# Fitting a minibinder to a DUF1330 protein

An arginine sits in a loop at one end of the binding site, offering a positive charge to pair with and a long side chain to lean on. From there the site runs along a helix to a strand bearing leucine and phenylalanine. The target is a bacterial DUF1330 domain-containing protein, and its partner is an 86-residue minibinder. All structures and binding effects here are computed, not measured.

Target sequence: MKRDAAQIEAVMGEMARHGLGGLNPAPAQLRALLEADRDGPLQFLNLLAFHDVARYPAGSELEKRGLRGADAYGLYGAVALRHVTQRDGRLTAFNQVEQELIGDAGAWHQIAILQYPSTEAFVDMALDPDYTAALVHRDAGLARTVVLVTRPLLAPRG

Starting binder: MEDFEDSPGYDEAVELFIETASEMVEYLFEGEAAEEIKRLYKELFEKAGEKKVGMAKMLKLFALVFDYDDPEELIEELRRQIEELD

Co-folded model of the target and the binder:
Amino acid sequence: MKRDAAQIEAVMGEMARHGLGGLNPAPAQLRALLEADRDGPLQFLNLLAFHDVARYPAGSELEKRGLRGADAYGLYGAVALRHVTQRDGRLTAFNQVEQELIGDAGAWHQIAILQYPSTEAFVDMALDPDYTAALVHRDAGLARTVVLVTRPLLAPRG
Amino acid sequence: MEDFEDSPGYDEAVELFIETASEMVEYLFEGEAAEEIKRLYKELFEKAGEKKVGMAKMLKLFALVFDYDDPEELIEELRRQIEELD
């Protein structure tokens, strides 16, 4: 499904309220996603690196609790997986990184592959207020992330 | 500073996992198998909460729902996980 310019700008505006760049798509990356007319299921590859200690905003309830970054991410993960599932998405891989065998991009802790039936499913989730309310836990837990939008070369199972 | 696992927020997080697992199981499975999987997830997270299991491990246990197409295999795995917490 192709979006017109007004539709794209409306989504750009809504996403900007939660922030662009950093752990969120940069403006150009988000626009490229919205302008693309990709059919069929997409698999989003997430590379995840956690803080040792979660970094909640100053004054927040959780700031002084000393959660590990991965534990803070766990709170976000439960909410995120519900929203993915409700939109006919699924988690297709969830792996501990044991070693970076080639490269020197720094340590990654985990990978996750989330399948969405469409870009619209992802965007609808990303704009959902209940999903965005959980982002404080993601942001507290993640030191770094990369998200790659991919298309399966082999037929997805199920 | 009080550890998260000793705070009321931890109990709220455990309830989040229980509630969310129930909703996802209803979406993914049907019938008697769905009811058993929901019961086992509730038991699993309640026991994990008693043992002060961290949220990262709870997410890993939660994600098991995606690793099994056959509900009977998931039922067996959940029972094993509950026993391992003993």
């Amino acid at each position: 499904m192709k979006r017109d310019a007004a539709q794209i700008e409306a989504v750009m505006g809504e996403m900007a309220r939660h922030g662009l760049g950093g752990l969120n798509p940069a403006p150009a990356q988000l626009r490229a996603l919205l302008e693309a007319d990709r059919d069929g299921p997409l698999q989003f590859l997430n590379l995840l690196a956690f803080h040792d200690v979660a970094r909640y905003p100053a004054g927040s309830e959780l700031e002084k609790r000393g959660l590990r970054g991965a534990d803070a991410y766990g709170l976000y993960g439960a909410v995120a997986l519900r929203h993915v599932t409700q939109r006919d998405g699924r988690l297709t891989a969830f792996n501990q990184v044991e070693q970076e065998l080639i490269g020197d991009a720094g340590a990654w802790h985990q990978i996750a592959i989330l399948q969405y039936p469409s870009t619209e499913a992802f965007v609808d989730m990303a704009l959902d207020p209940d999903y965005t309310a959980a982002l404080v836990h993601r942001d507290a837990g993640l030191a770094r992330t990369v998200v790659l939008v991919t298309r399966p070369l082999l037929a997805p199972r199920g | 500073m009080e550890d998260f696992e000793d705070s009321p927020g931890y109990d709220e997080a455990v309830e989040l996992f229980i509630e969310t697992a129930s909703e996802m199981v209803e979406y993914l499975f049907e019938g008697e198998a769905a009811e058993e999987i929901k019961r086992l997830y509730k038991e699993l997270f309640e026991k994990a909460g008693e043992k002060k299991v961290g949220m990262a491990k709870m997410l890993k246990l939660f994600a098991l729902v995606f690793d099994y197409d056959d509900p009977e295999e998931l039922i067996e795995e959940l029972r094993r996980q509950i026993e391992e917490l003993d």

Each mutant is made from, and compared with, the best design so far, called the reference.

## Along the target helix

Binder L16, in helix 1, rests against target V79. How does L16Y rate as a change to binding?

Very harmful, the prediction says, so the starting design remains the reference. The mutant has no reliable pose from which to read contacts. A larger, more polar ring may be hard to accommodate, at least in this version of the binder.

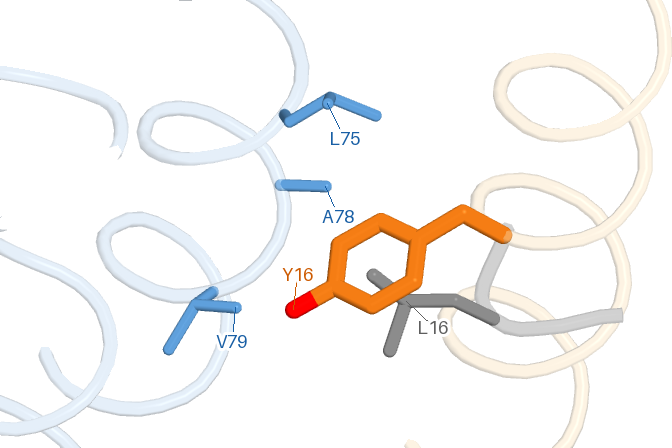
L16Y beside target L75, A78 and V79, with the old side chain gray, the new one orange and target residues blue. Each close-up shows one of several predicted models, with close polar atoms joined by dashes; only those that persist from model to model count as bonds in the text.

In binder helix 3, M55 touches target D71 and L75 and hydrogen-bonds to D71 through its backbone, while L59 lies against target G74, G77 and F94. Do M55K and L59W together impair binding?

Yes, predicted binding is severely impaired, and neither is kept. No dependable complex emerges. Lysine brings charge near a leucine and tryptophan adds bulk close to the target's backbone, so either could be responsible.

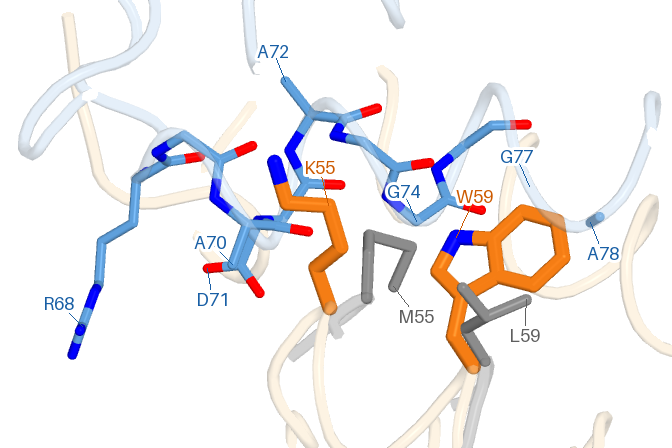
M55K and L59W laid onto the earlier design's pose, near target D71, G74, L75 and G77.

Binder L16 meets target V79, and binder M55 meets target D71 and L75. How would you characterise the outcome of L16Y with M55I?

Greatly impaired binding is predicted, and the reference stands. The binder's placement is again uncertain. Since L16Y alone does similar damage, this pair says little about isoleucine.

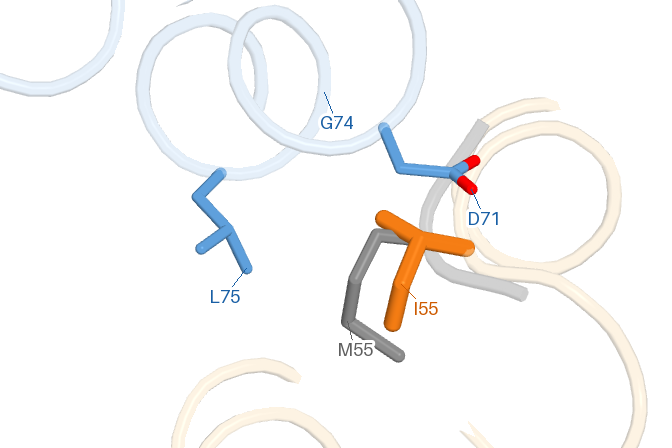
M55I from the double mutant, with target D71, G74 and L75.

Now M55I alone replaces the binder methionine lying on target D71 and L75. Is binding weaker or stronger?

Far weaker, as computed, so methionine stays. There is no trustworthy pose, but hydrophobic character alone appears insufficient. Isoleucine branches near the backbone and may lack the reach and flexibility of methionine.

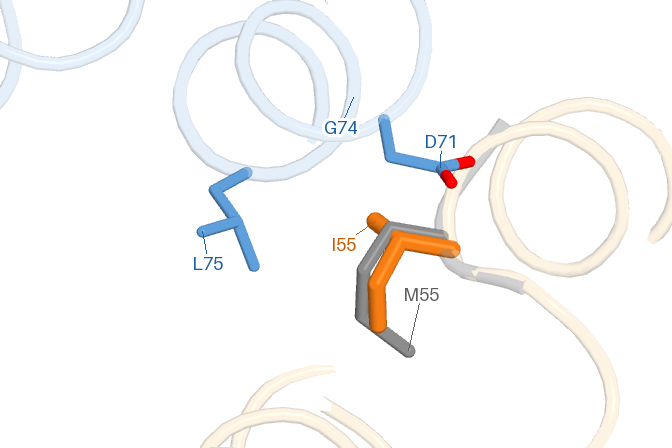
M55I alone, with target D71, G74 and L75.

## The arginine loop and the strand across the site

Binder G9, in helix 1, has no lasting contact with the target. How does G9E rate?

Beneficial, by prediction, and this mutant becomes the reference. E9 forms a salt bridge with target R65 and leans on target L62, although it also approaches the like charge of target E61. The new contacts plausibly outweigh that repulsion, and replacing glycine may also steady the helix.

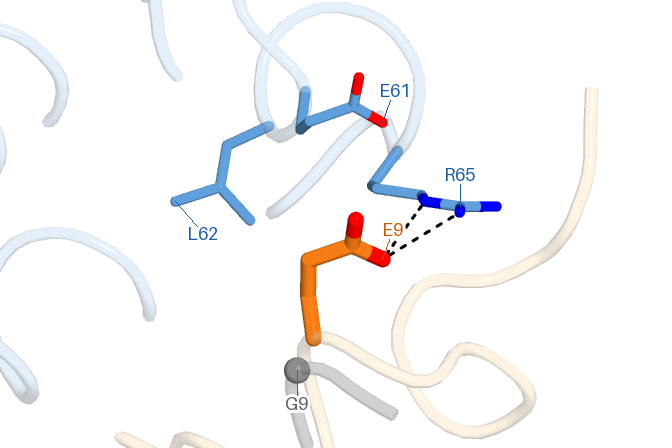
G9E with target E61, L62 and R65.

Binder L16 touches target V79, while D67, in the loop after binder helix 3, has no steady partner. Does L16Y with D67F impair binding?

No, predicted binding improves, and both substitutions join E9 in the reference. Y16 covers target A78 and V79, and F67 lies along target L91, T92, A93 and F94. Nearby and distant contacts shift too: binder F4 trades packing on target R65 for L75, and binder M55 reaches target G74. The added strand contact is a tempting explanation, but D67F is not tested alone, and E9 could also change how tyrosine is tolerated.

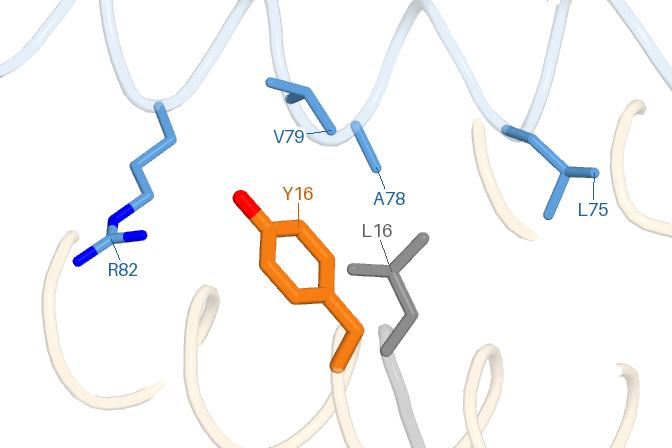
L16Y with target L75, A78, V79 and R82.

In the binder's opening loop, D3 only grazes target R65. Its neighbour F4 nestles against target L62, L67 and L75 and shares a backbone hydrogen bond with R65. How would you characterise D3N with F4Q?

Modelled binding is greatly impaired, and the pair is dropped. N3 has no stable contact, and Q4 exchanges the leucine cluster for a hydrogen bond to target D71. Losing the ring's nonpolar packing is the likelier cause, though the two substitutions are not separated.

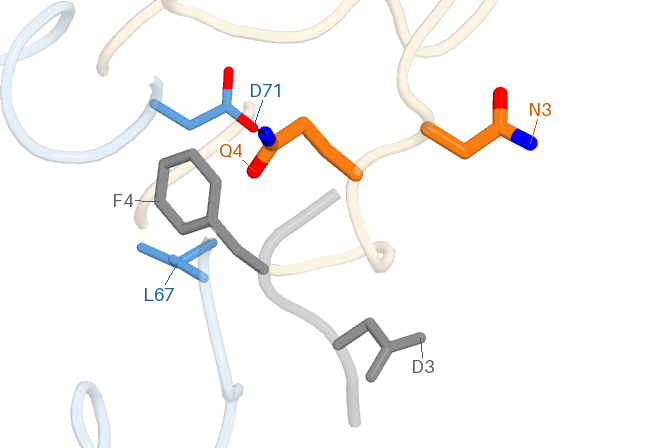
D3N and F4Q near target L67 and D71, with the old binder laid onto the new pose.

## Around target A78 and L81

Binder F66, at the end of helix 3, contacts target L81, R90 and L91. Is the binder with F66Y weaker or stronger?

Neither, in the prediction, so F66 is retained. Tyrosine keeps those partners and adds hydrogen bonds to target T85 and the backbone of L81. These may only repay the cost of taking its hydroxyl out of water.

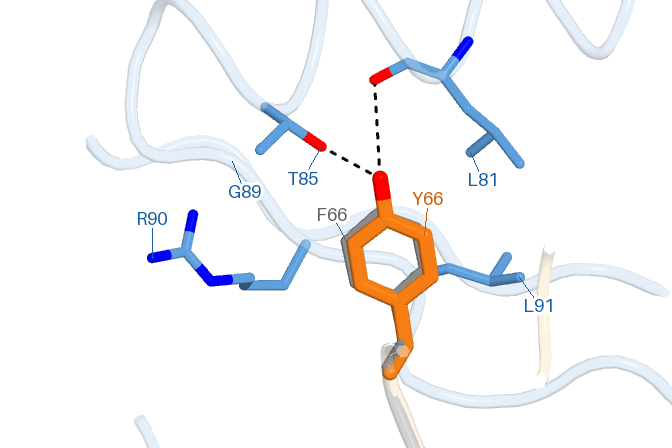
F66Y with target L81, T85, R90 and L91.

One helical turn earlier, binder F62 presses on target L81. How does F62L rate?

Most likely beneficial, according to the computation, and it enters the reference. The leucine settles on target A78. Binder M24 gains contact with target L81 and R82, while binder F67 loses target F94 and binder E23 loses a hydrogen bond to target Q86. A smaller side chain may let the binder's helices seat better against the target helix.

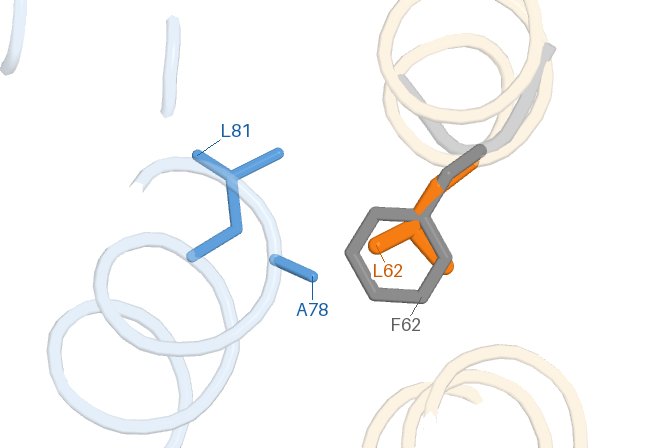
F62L with target A78 and L81.

Binder Y16 covers target A78 and V79. Does Y16E impair binding?

No, predicted binding is left about intact, and the reference keeps Y16. Glutamate gives up both contacts and merely brushes target R82. The ring therefore seems to contribute little in this reference, which cautions against crediting it for the gain of L16Y with D67F.

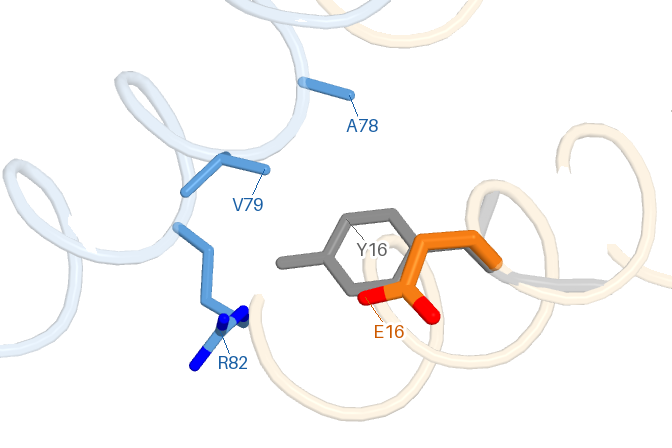
Y16E with target A78, V79 and R82.

## Where the target helix turns into the strand

Binder Y27, in helix 1, lies on target T85, Q86 and D88, with hydrogen bonds to D88 and the backbone of Q86. How would you characterise Y27E?

Essentially unchanged binding is expected, and Y27 stays. Glutamate retains only the contact with T85. The contacts do not explain why losing so much costs so little.

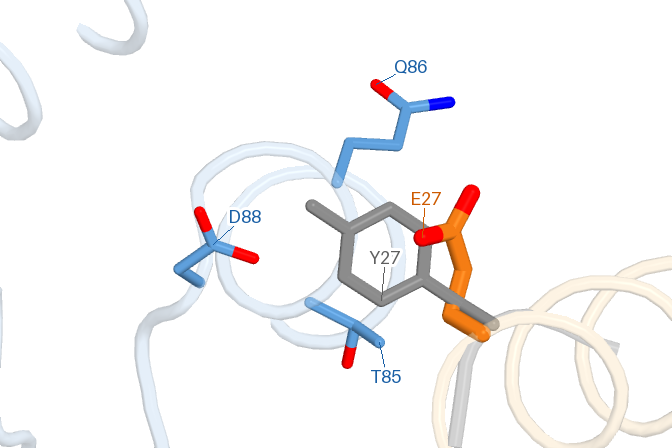
Y27E with target T85, Q86 and D88.

Binder A56 touches target A70 and D71, and binder F66 touches target L81, R90 and L91. Their backbones hydrogen-bond to D71 and R90, respectively. Is binding weaker or stronger with A56S and F66D?

Neither, as modelled, and the reference is unchanged. Serine reproduces alanine's contacts. Aspartate loses L81 but keeps the rest and adds a hydrogen bond to the backbone of target L91, so a polar contact may be standing in for some nonpolar packing.

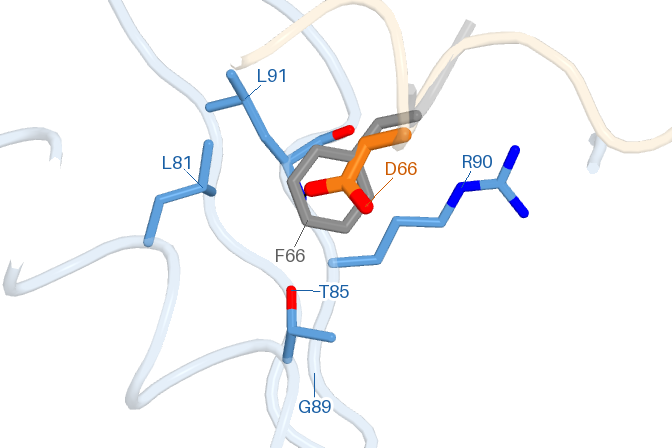
F66D with target L81, R90 and L91.

Binder F67 lies along target L91, T92 and A93. How does F67S rate?

Neutral, the prediction suggests, and F67 remains. Serine makes no persistent contact, while binder E23 regains its hydrogen bond to target Q86. Whatever the ring contributes when first introduced, it appears dispensable in a reference that also carries F62L.

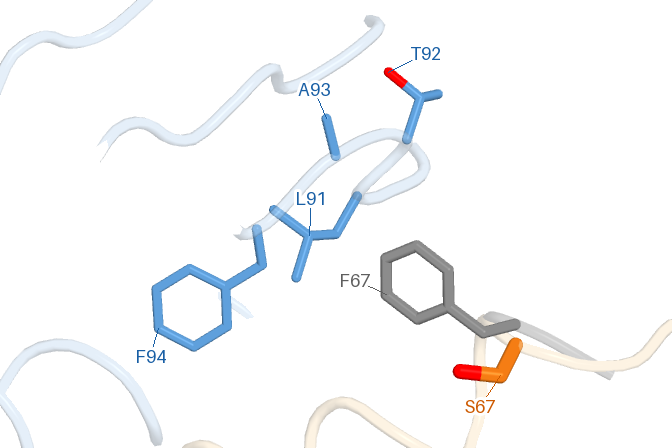
F67S with target L91, T92, A93 and F94.

## The rim and centre of the interface

Binder E2 hydrogen-bonds through its backbone to target R65. Binder E9 forms a salt bridge with that arginine, touches target L62 and sits near target E61. Do E2Q and E9I impair binding?

No, computed binding holds about level, and neither is carried forward. Q2 keeps the backbone bond, and I9 rests on target E61 and L62, shedding both the salt bridge and the repulsion. Those changes may cancel, or the benefit of G9E may come mainly from replacing glycine with a side chain that can pack.

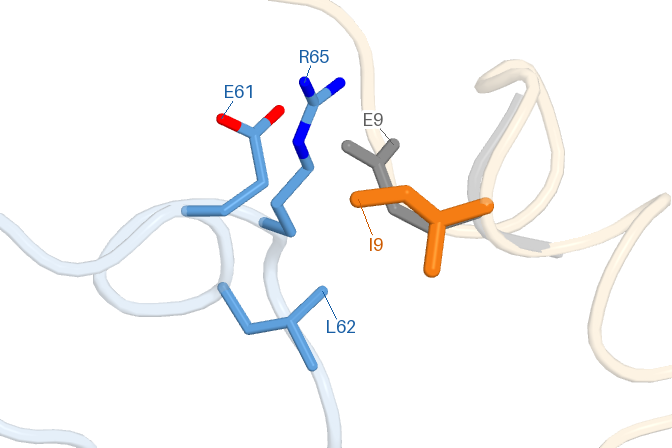
E9I with target E61, L62 and R65.

Binder L59 sits among target Y73, G74, G77, L81 and F94, while binder F66 meets target L81, R90 and L91. How would you characterise L59F with F66D?

Predicted binding is about unchanged, so the reference stands. F59 exchanges target Y73 for A78, and D66 again swaps L81 for a hydrogen bond to the target L91 backbone. The target's glycines, lacking side chains, probably leave room for a flat ring, although L59F is not tested alone.

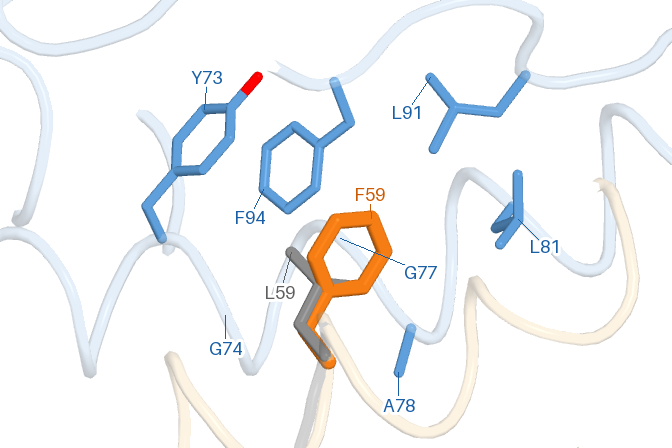
L59F with target Y73, G74, G77, A78, L81 and F94.

Binder M1 leans on target K64 and R65, and binder L28 touches target T85. Is the binder with M1Y and L28Q weaker or stronger?

Neither, by prediction, and the pair is not adopted. Y1 replaces the packing with a backbone hydrogen bond to R65 as binder E2 loses its own. Q28 has no steady partner, and binder Y27 lets go of target D88. These peripheral contacts seem to carry little weight.

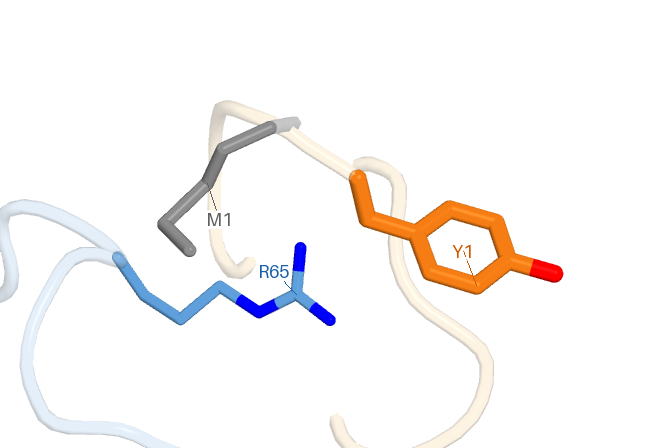
M1Y beside target R65, with the old binder laid onto the new pose.

## The whole interface

The best design carries G9E, L16Y, F62L and D67F, and is predicted to bind far better than the start.

Its sequence: MEDFEDSPEYDEAVEYFIETASEMVEYLFEGEAAEEIKRLYKELFEKAGEKKVGMAKMLKLLALVFFYDDPEELIEELRRQIEELD

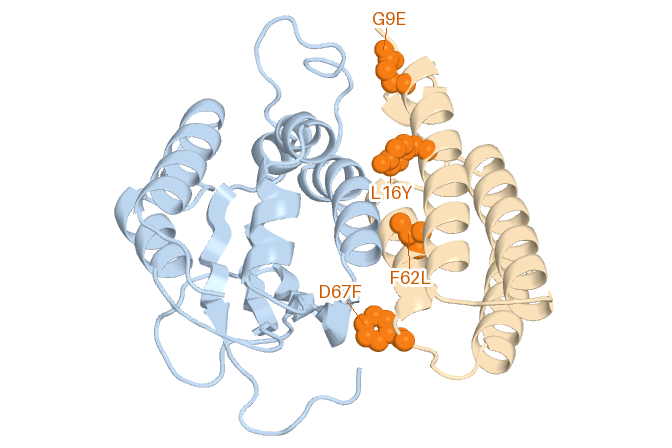
The final complex, with the target pale blue, the binder pale orange and side chains that differ from the start as orange spheres.

The predictions favor well-fitted nonpolar side chains against the target's helix and the loop before it. Binder position 55 prefers methionine to isoleucine over target L75, and position 62 prefers leucine to phenylalanine near target A78 and L81. Paired substitutions also suggest keeping binder F4 in the target's leucine cluster, and leucine or phenylalanine at position 59 over the target's glycines. At position 9, glutamate beats glycine, and isoleucine appears to serve about as well.

Once these are in place, binder positions 1, 2, 16, 27, 28, 56, 66 and 67 tolerate the substitutions tried, and extra hydrogen bonds at position 66 bring no clear predicted gain. The changes to avoid are M55I, M55K with L59W, D3N with F4Q, and L16Y in the otherwise unchanged starting binder.